A nanobody against a glutaredoxin domain from Arcella intermedia

A lysine on a strand, its positive charge set beside aromatic and aliphatic side chains from strands and helices, marks this site on a glutaredoxin domain-containing protein from Arcella intermedia. All structures and outcomes here are computed, and none has been tested by experiment.

Target: MTSPDSFIQETLNAHPVVVFSKSWCGYCTRVKGLFTKIGVTYHDVDLEKVSNGSGIQQTLKKMTGQSTVPSVWIGKKFVGGCDDTHRLHSNGKLKELLQNAQVSSNL

Starting nanobody: QVQLQESGGGLVQPGGSLRLSCAASGSSFSRAQLGWYRQPPGKQREWVATIFSGGYTLYADSVKGRFAISRDNAKNTVYLQMNDLKPEDTAVYYCNAFVGGRDSWGQGTQVTVSS

Computed backbone of the complex, before any changes:
Amino acid sequence: MTSPDSFIQETLNAHPVVVFSKSWCGYCTRVKGLFTKIGVTYHDVDLEKVSNGSGIQQTLKKMTGQSTVPSVWIGKKFVGGCDDTHRLHSNGKLKELLQNAQVSSNL
Amino acid sequence: QVQLQESGGGLVQPGGSLRLSCAASGSSFSRAQLGWYRQPPGKQREWVATIFSGGYTLYADSVKGRFAISRDNAKNTVYLQMNDLKPEDTAVYYCNAFVGGRDSWGQGTQVTVSS
């Protein structure tokens, strides 16, 4: 079994855009909807389906200070949750972050 | 916005070591996600390492076990210790700070690994 630390590192290394989420979470649905709308491919990690999702969530809290979902990551940088991501979109900084991570978008 | 200045680059033989430093100005350093990137000759800039405000570290596969990122919040400085250097590590190395949704970048320091 991969430790939560190793799982997160491997996931962030493999995917330029990652959303740690839960399927019942409306804010998770909203941020995924944003990425789909702007043509961004993202990797979804459903914390209720992966092995030791609670351990992963606790480790994300230790890394970022935030335990909630969605946990949005672009280019190994913690962006924040749904509101944080939408705020960056509205002020043009999401486009810059995606470009720096070499992620294609319709922006 | 955080201002960043790298130092410590130079010419080194394969198998050698260098320590890069990056001095920061600004009150948000302790909250920043700090990183090192590099741009090899003729290539796109690539990620090397990140250190989070709480001290967690991430490394690119190509440098794991050879490079170590660290931070000293009292000195507003991030470091990259580079050991067992190889010719493919030749690049301009850039310091990065990400805080409040904003990236800040240094001007870079050249590292050349050649015999």
């Amino acid at each position: 079994m991969t430790s939560p630390d190793s799982f997160i590192q491997e996931t962030l290394n493999a995917h330029p855009v990652v959303v740690f989420s839960k399927s019942w979470c409306g804010y998770c649905t909203r941020v995924k909807g944003l990425f789909t709308k702007i043509g961004v491919t993202y990797h979804d990690v459903d914390l209720e389906k992966v092995s030791n999702g609670s351990g992963i969530q606790q480790t994300l809290k230790k890394m970022t200070g935030q335990s909630t979902v969605p946990s949005v990551w672009i280019g190994k940088k913690f962006v924040g949750g749904c509101d944080d991501t939408h705020r960056l979109h509205s002020n043009g900084k999401l486009k810059e972050l995606l470009q720096n991570a070499q992620v294609s978008s319709n922006l | 916005q955080v201002q960043l200045q790298e130092s410590g680059g130079g010419l080194v033989q394969p198998g050698g070591s260098l320590r890069l430093s990056c001095a920061a100005s600004g009150s948000s350093f302790s909250r920043a996600q700090l990183g090192w990137y590099r741009q090899p000759p003729g290539k796109q800039r690539e990620w090397v390492a990140t250190i989070f405000s709480g001290g967690y570290t991430l490394y690119a596969d190509s440098v794991k076990g050879r490079f170590a990122i660290s931070r000293d919040n009292a000195k507003n400085t991030v470091y990259l210790q580079m050991n067992d250097l190889k010719p493919e590590d030749t690049a301009v190395y850039y310091c990065n700070a990400f805080v409040g949704g904003r990236d800040s970048w240094g001007q870079g320091t050249q590292v050349t690994v050649s015999s």

Numbering runs sequentially along each chain, without an antibody scheme. Every swap is in the nanobody and is made on the parent, the best design so far.

Trial 1 is Asp103Tyr in CDR3, where the aspartate forms a salt bridge with target Lys77 and a hydrogen bond to Asn100. Predicted binding is far weaker, with no reliable pose. A bulky, neutral ring cannot replace the charge pair, which is probably the cost.

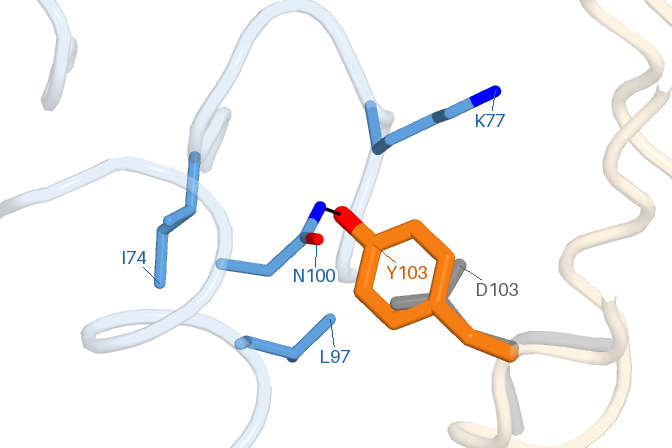
Asp103Tyr near target Lys77, Leu97 and Asn100, with the old side chain gray, the new one orange and target residues blue. Only one of the repeated predictions is pictured each time, with dashes for its possible hydrogen bonds; the description keeps to bonds found in a majority of the models.

Trial 2, Ser28Thr, changes a CDR1 residue with no persistent target contact. The design ranks about the same, and the parent stays. Threonine makes no steady contact either, so its extra methyl seems to have nothing to engage.

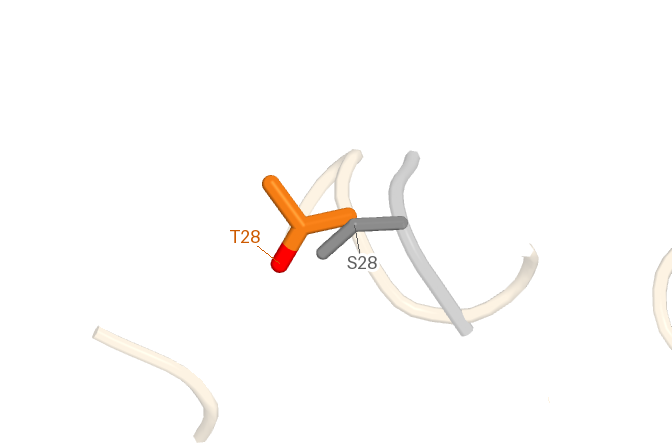
Ser28Thr, with no target residue near enough to draw.

Trial 3 combines Asn96Gln + Asp103Gln in CDR3. Asn96 grazes target Lys77, while Asp103 pairs with its charge. The design ranks far lower and cannot be docked with confidence. Losing the salt bridge again is a plausible cause, though the longer amide at 96 may contribute.

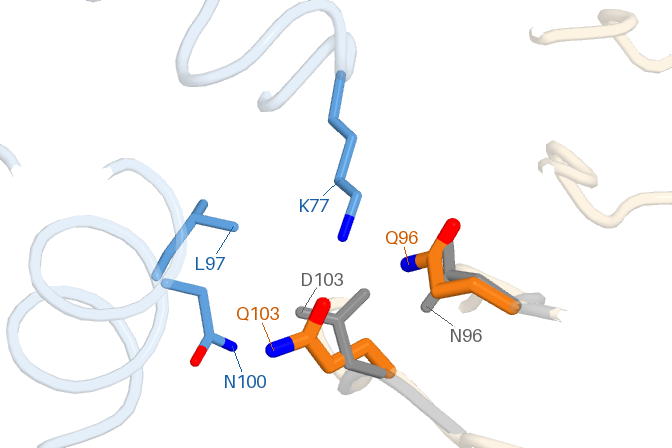
Asn96Gln + Asp103Gln laid onto the parent's pose, beside target Lys77, Leu97 and Asn100.

Trial 4 is Thr50Lys + Asn96Leu, replacing residues that brush target Lys76 and Lys77, respectively. The pair is predicted to weaken binding greatly, and no convincing pose emerges. A new positive charge near two lysines could be repelled, but the leucine's effect cannot be separated.

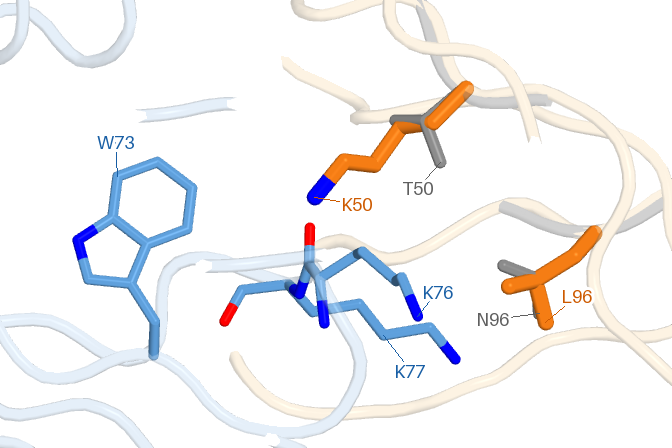
Thr50Lys + Asn96Leu laid onto the parent's pose, with target Trp73, Lys76 and Lys77.

Trial 5 tests Gln33Ile + Gly101Asp. Gln33 in CDR1 lies against target Phe78 and hydrogen-bonds to its backbone; Gly101 in CDR3 just reaches target Leu88 and Lys93. The modelled interface deteriorates sharply. The nanobody docks differently, with Ile33 against target Lys76 and Asp101 bridging to Lys77 beside Asn100 and Ala101. Isoleucine's side chain cannot hydrogen-bond, and the new acid may draw the loop out of place.

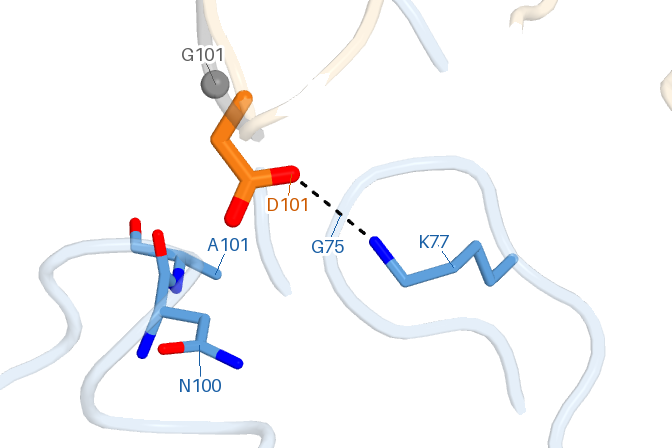
Gly101Asp with the parent laid onto the new pose, near target Gly75, Lys77, Asn100 and Ala101.

Trial 6 is Tyr56Trp + Gly101Arg. Tyr56 in CDR2 rests on target Asp5 and Met63, and Gly101 skims Leu88 and Lys93. Predicted binding is much weaker, and the placement is uncertain. Tryptophan may be too large, or arginine may be repelled by target Lys93.

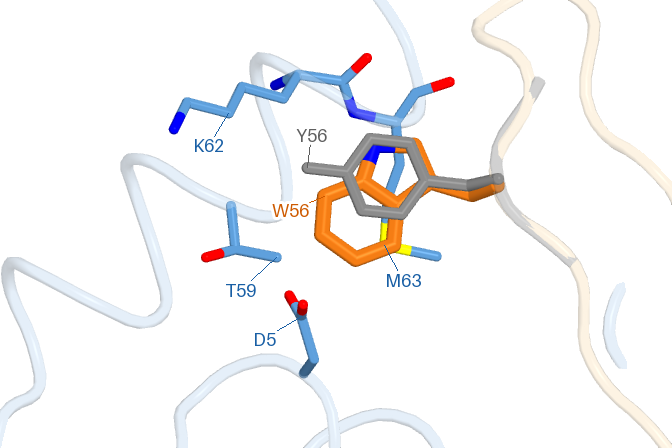
Tyr56Trp laid onto the parent's pose, among target Asp5, Thr59, Lys62 and Met63.

Trial 7, Phe52Leu, replaces the CDR2 ring lying against target Met63 and Trp73. The design ranks lower. It adopts another pose, with Leu52 on target Leu88. Leucine is still hydrophobic, so the original patch probably needs the size and flat face of a ring.

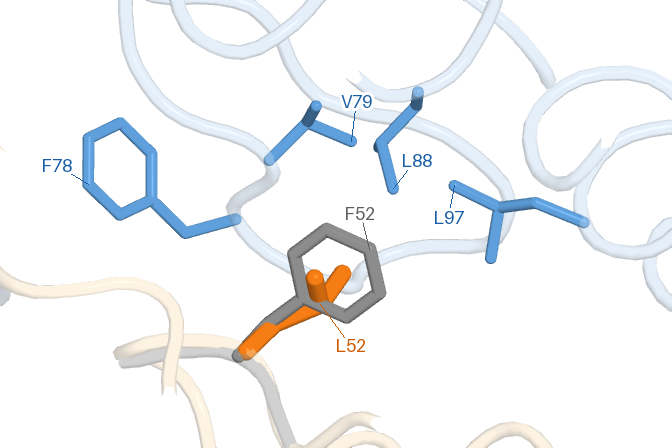
Phe52Leu with the parent laid onto the new pose, near target Phe78, Val79, Leu88 and Leu97.

Trial 8 brings Phe52Val + Gly101Gln, changing that same ring and the glycine near target Leu88 and Lys93. It ranks far lower, without a dependable pose. Valine should cover target Met63 and Trp73 even less well than leucine, although the glutamine may share the blame.

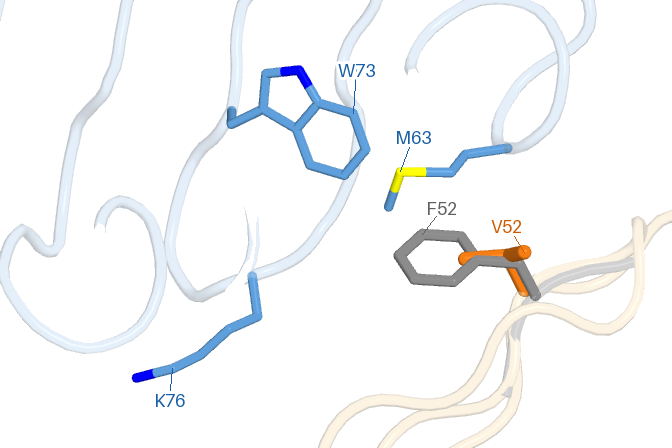
Phe52Val laid onto the parent's pose, facing target Met63, Trp73 and Lys76.

Trial 9 is Leu58Met, at a CDR2 position that leans on target Gln9. Predicted binding is stronger, and this becomes the parent. Met58 keeps that contact and adds target Leu12, probably because its longer, flexible chain reaches further along the helix. Meanwhile Gln33 trades packing on target Phe78 for packing on Lys77 and a bond to the Lys76 backbone.

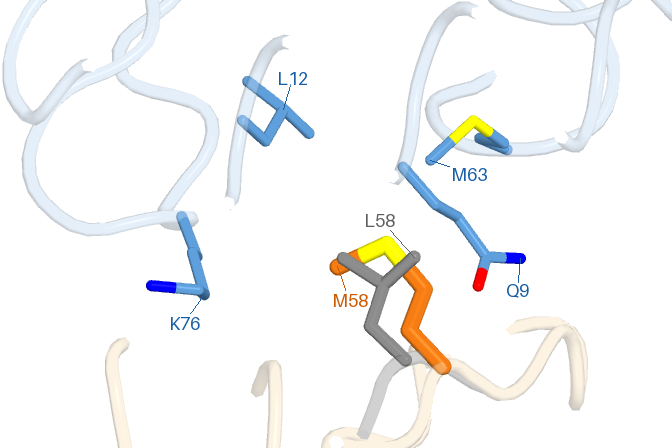
Leu58Met beside target Gln9, Leu12, Met63 and Lys76.

Trial 10 is Tyr56Lys + Phe98Glu. Tyr56 now hydrogen-bonds to target Asp5 and covers Met63, while Phe98 in CDR3 lies on target Lys77 and Leu97. Predicted binding weakens greatly, leaving no trustworthy pose. Each new charge has an opposite partner nearby, but that apparently cannot repay the loss of two rings from nonpolar surfaces.

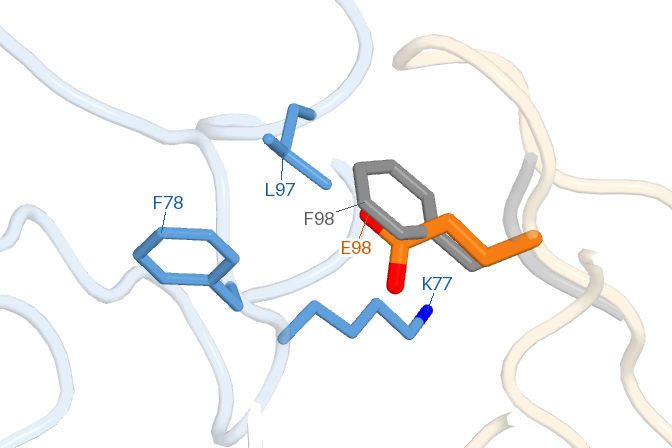
Phe98Glu laid onto the parent's pose, with target Lys77, Phe78 and Leu97.

Trial 11 pairs Asn96Leu + Phe98Tyr, at the light contact with target Lys77 and the ring against Lys77 and Leu97. The design ranks much lower, and its docking is unresolved. Tyrosine's hydroxyl may suit nonpolar surroundings poorly, but Leu96, also present in trial 4, is equally suspect.

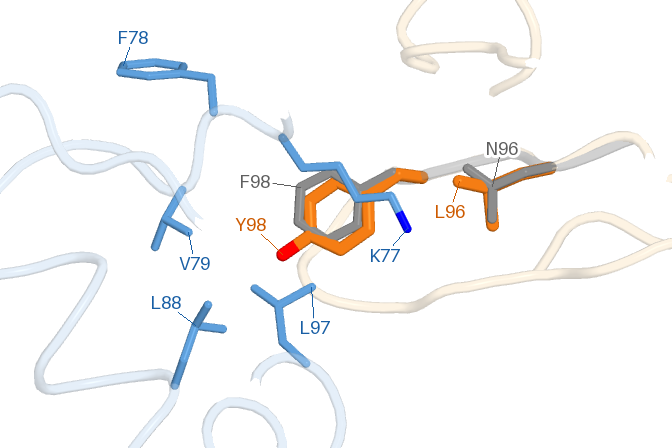
Asn96Leu + Phe98Tyr laid onto the parent's pose, near target Lys77, Val79, Leu88 and Leu97.

Trial 12, Tyr56Ala + Phe98Leu, replaces the rings on target Asp5 and Met63 and on Lys77 and Leu97. The modelled interface deteriorates badly. Ala56 hardly reaches Met63, and Leu98 retains only Lys77. Small gains elsewhere seem unable to offset the lost packing and the lost bond to target Asp5.

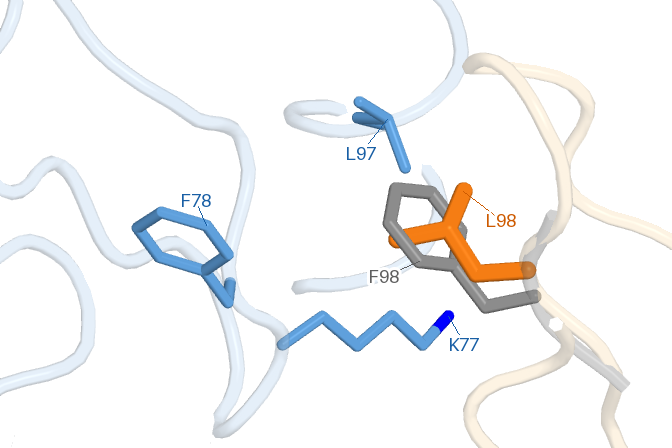
Phe98Leu next to target Lys77, Phe78 and Leu97.

Trial 13 is Gly54Asn + Gly101Val. Gly54 in CDR2 has no lasting contact, and Gly101 only grazes target Leu88 and Lys93. The modelled interface improves, and both swaps are carried forward. Asn54 hydrogen-bonds to the backbone of target Lys62, while Val101 settles against target Arg87 and Leu88. Framework Tyr37 and Gln44 gain contacts too, and Gln33 returns to target Phe78. Either swap could explain the gain; compact, nonpolar valine plausibly fits this helix better than the aspartate, arginine and glutamine tried earlier.

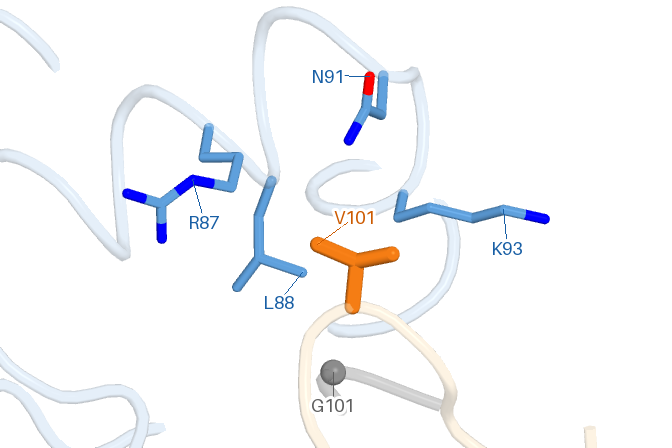
Gly101Val among target Arg87, Leu88, Asn91 and Lys93.

Trial 14 tests Met58His + Phe98Tyr. In this parent, Met58 touches target Gln9, Leu12 and Met63, and Phe98 touches Lys77, Val79 and Leu97. Predicted binding is far weaker. His58 keeps only Gln9, Tyr98 loses Val79, and Val101 slips off target Arg87. Both swaps add polarity and shed hydrophobic contacts, which likely explains the drop.

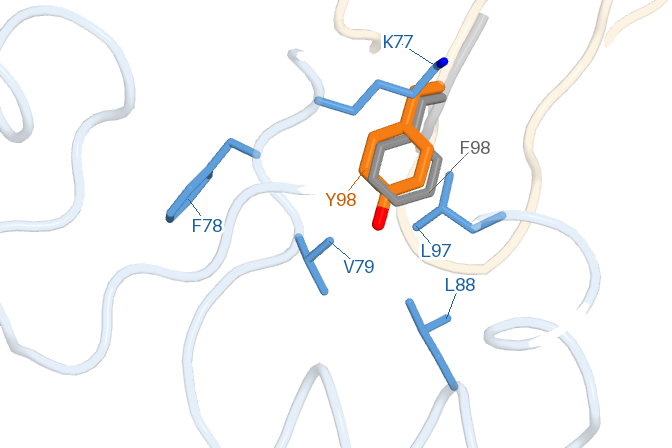
Phe98Tyr with target Lys77, Phe78, Val79, Leu88 and Leu97.

Trial 15, Thr50Pro, alters a CDR2 residue in marginal contact with target Lys76. The design ranks far lower. Pro50 makes no steady contact, and the pose shifts, costing Tyr37 and Gln44 their recent gains. Proline lacks a backbone NH and may distort the strand leading into CDR2.

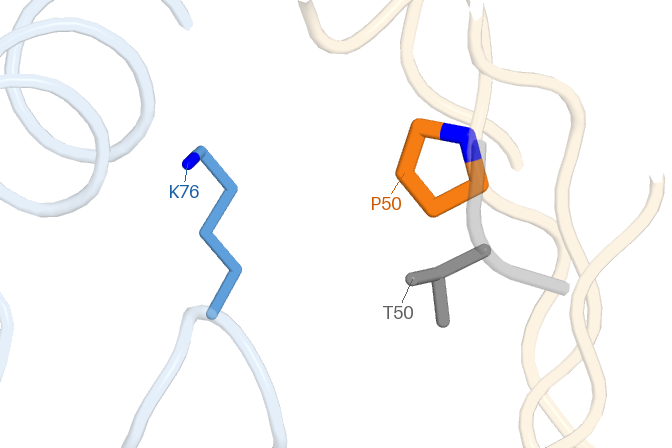
Thr50Pro beside target Lys76.

Trial 16 is Tyr59Leu + Arg102Tyr. Tyr59 brushes target Gln9; Arg102, which began near the like-charged target Lys93, has no steady contact. The pair is predicted to strengthen binding and becomes the parent. Leu59 hydrogen-bonds to target Gln9 through its backbone, so any side-chain effect is probably indirect, and Tyr102 lies against target Lys93. Exchanging a positive charge for a ring should suit that lysine, though neither swap is tested alone.

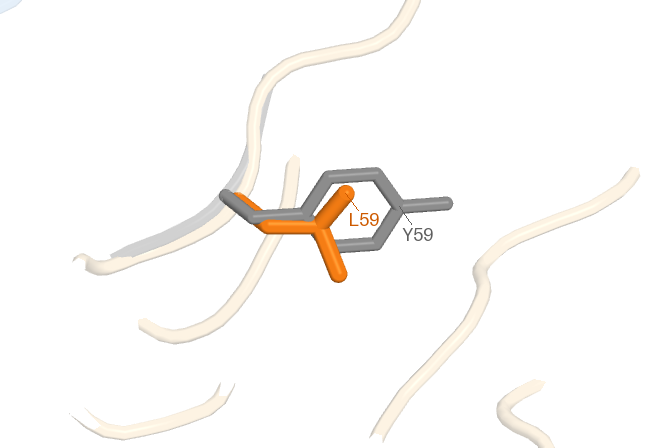
Tyr59Leu, with no target residue near enough to draw.

Trial 17 is Val101Pro + Asp103Asn. Val101 touches target Arg87, Leu88 and Lys93, while Asp103 rests on Lys77 and Leu97, making its salt bridge and its bond to Asn100. Predicted binding is weaker. Pro101 retains only Lys93, which Tyr102 now loses, and Asn103 keeps its contacts except the salt bridge. This again suggests that the charge matters, although the proline's lost packing could count as much.

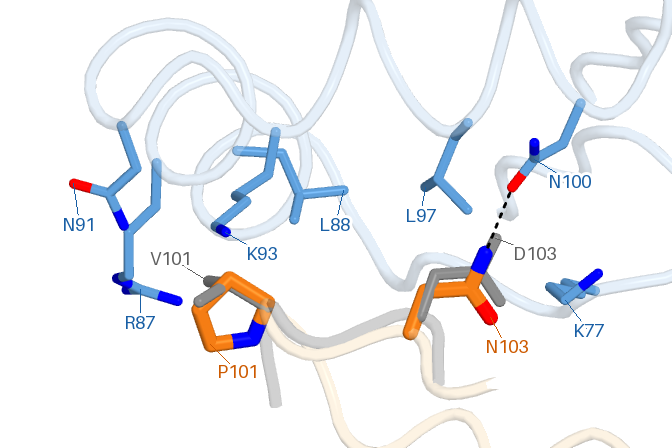
Val101Pro + Asp103Asn near target Lys77, Arg87, Leu88, Lys93, Leu97 and Asn100.

The best design is the one from trial 16, carrying Gly54Asn + Leu58Met + Tyr59Leu + Gly101Val + Arg102Tyr. It ranks far higher than the start, and its interface is predicted with confidence.

Final nanobody: QVQLQESGGGLVQPGGSLRLSCAASGSSFSRAQLGWYRQPPGKQREWVATIFSNGYTMLADSVKGRFAISRDNAKNTVYLQMNDLKPEDTAVYYCNAFVGVYDSWGQGTQVTVSS

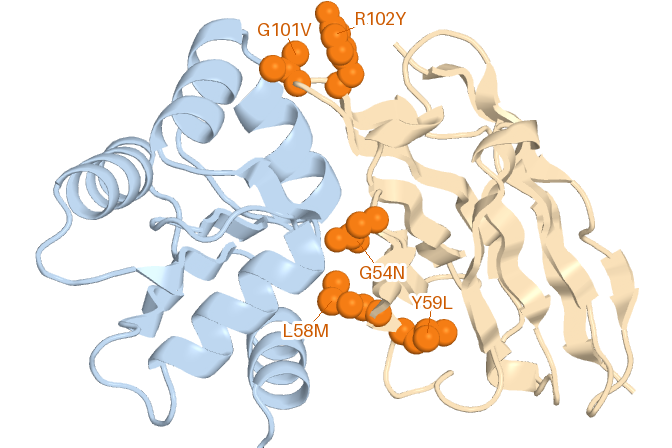
The final complex, with the target pale blue, the nanobody pale orange and side chains that differ from the start as orange spheres.

The predictions favor an aspartate at nanobody position 103 facing target Lys77, a phenylalanine at 52 on target Met63 and Trp73, and a methionine at 58 reaching target Leu12 and Met63. On evidence from paired swaps, they also favor Tyr56 on target Asp5 and Met63, Phe98 against target Lys77, Val79, Leu88 and Leu97, and Gln33 bonding to the backbone of target Phe78. Around the edge, the preferred design has a small amide at 54, leucine at 59, a compact hydrophobe at 101 and a neutral ring at 102. The predictions argue against neutralizing Asp103, shrinking the aromatic contacts, putting polar groups on the hydrophobic patches or proline at 50, and, more tentatively, bringing positive charge near target Lys76 or Lys93.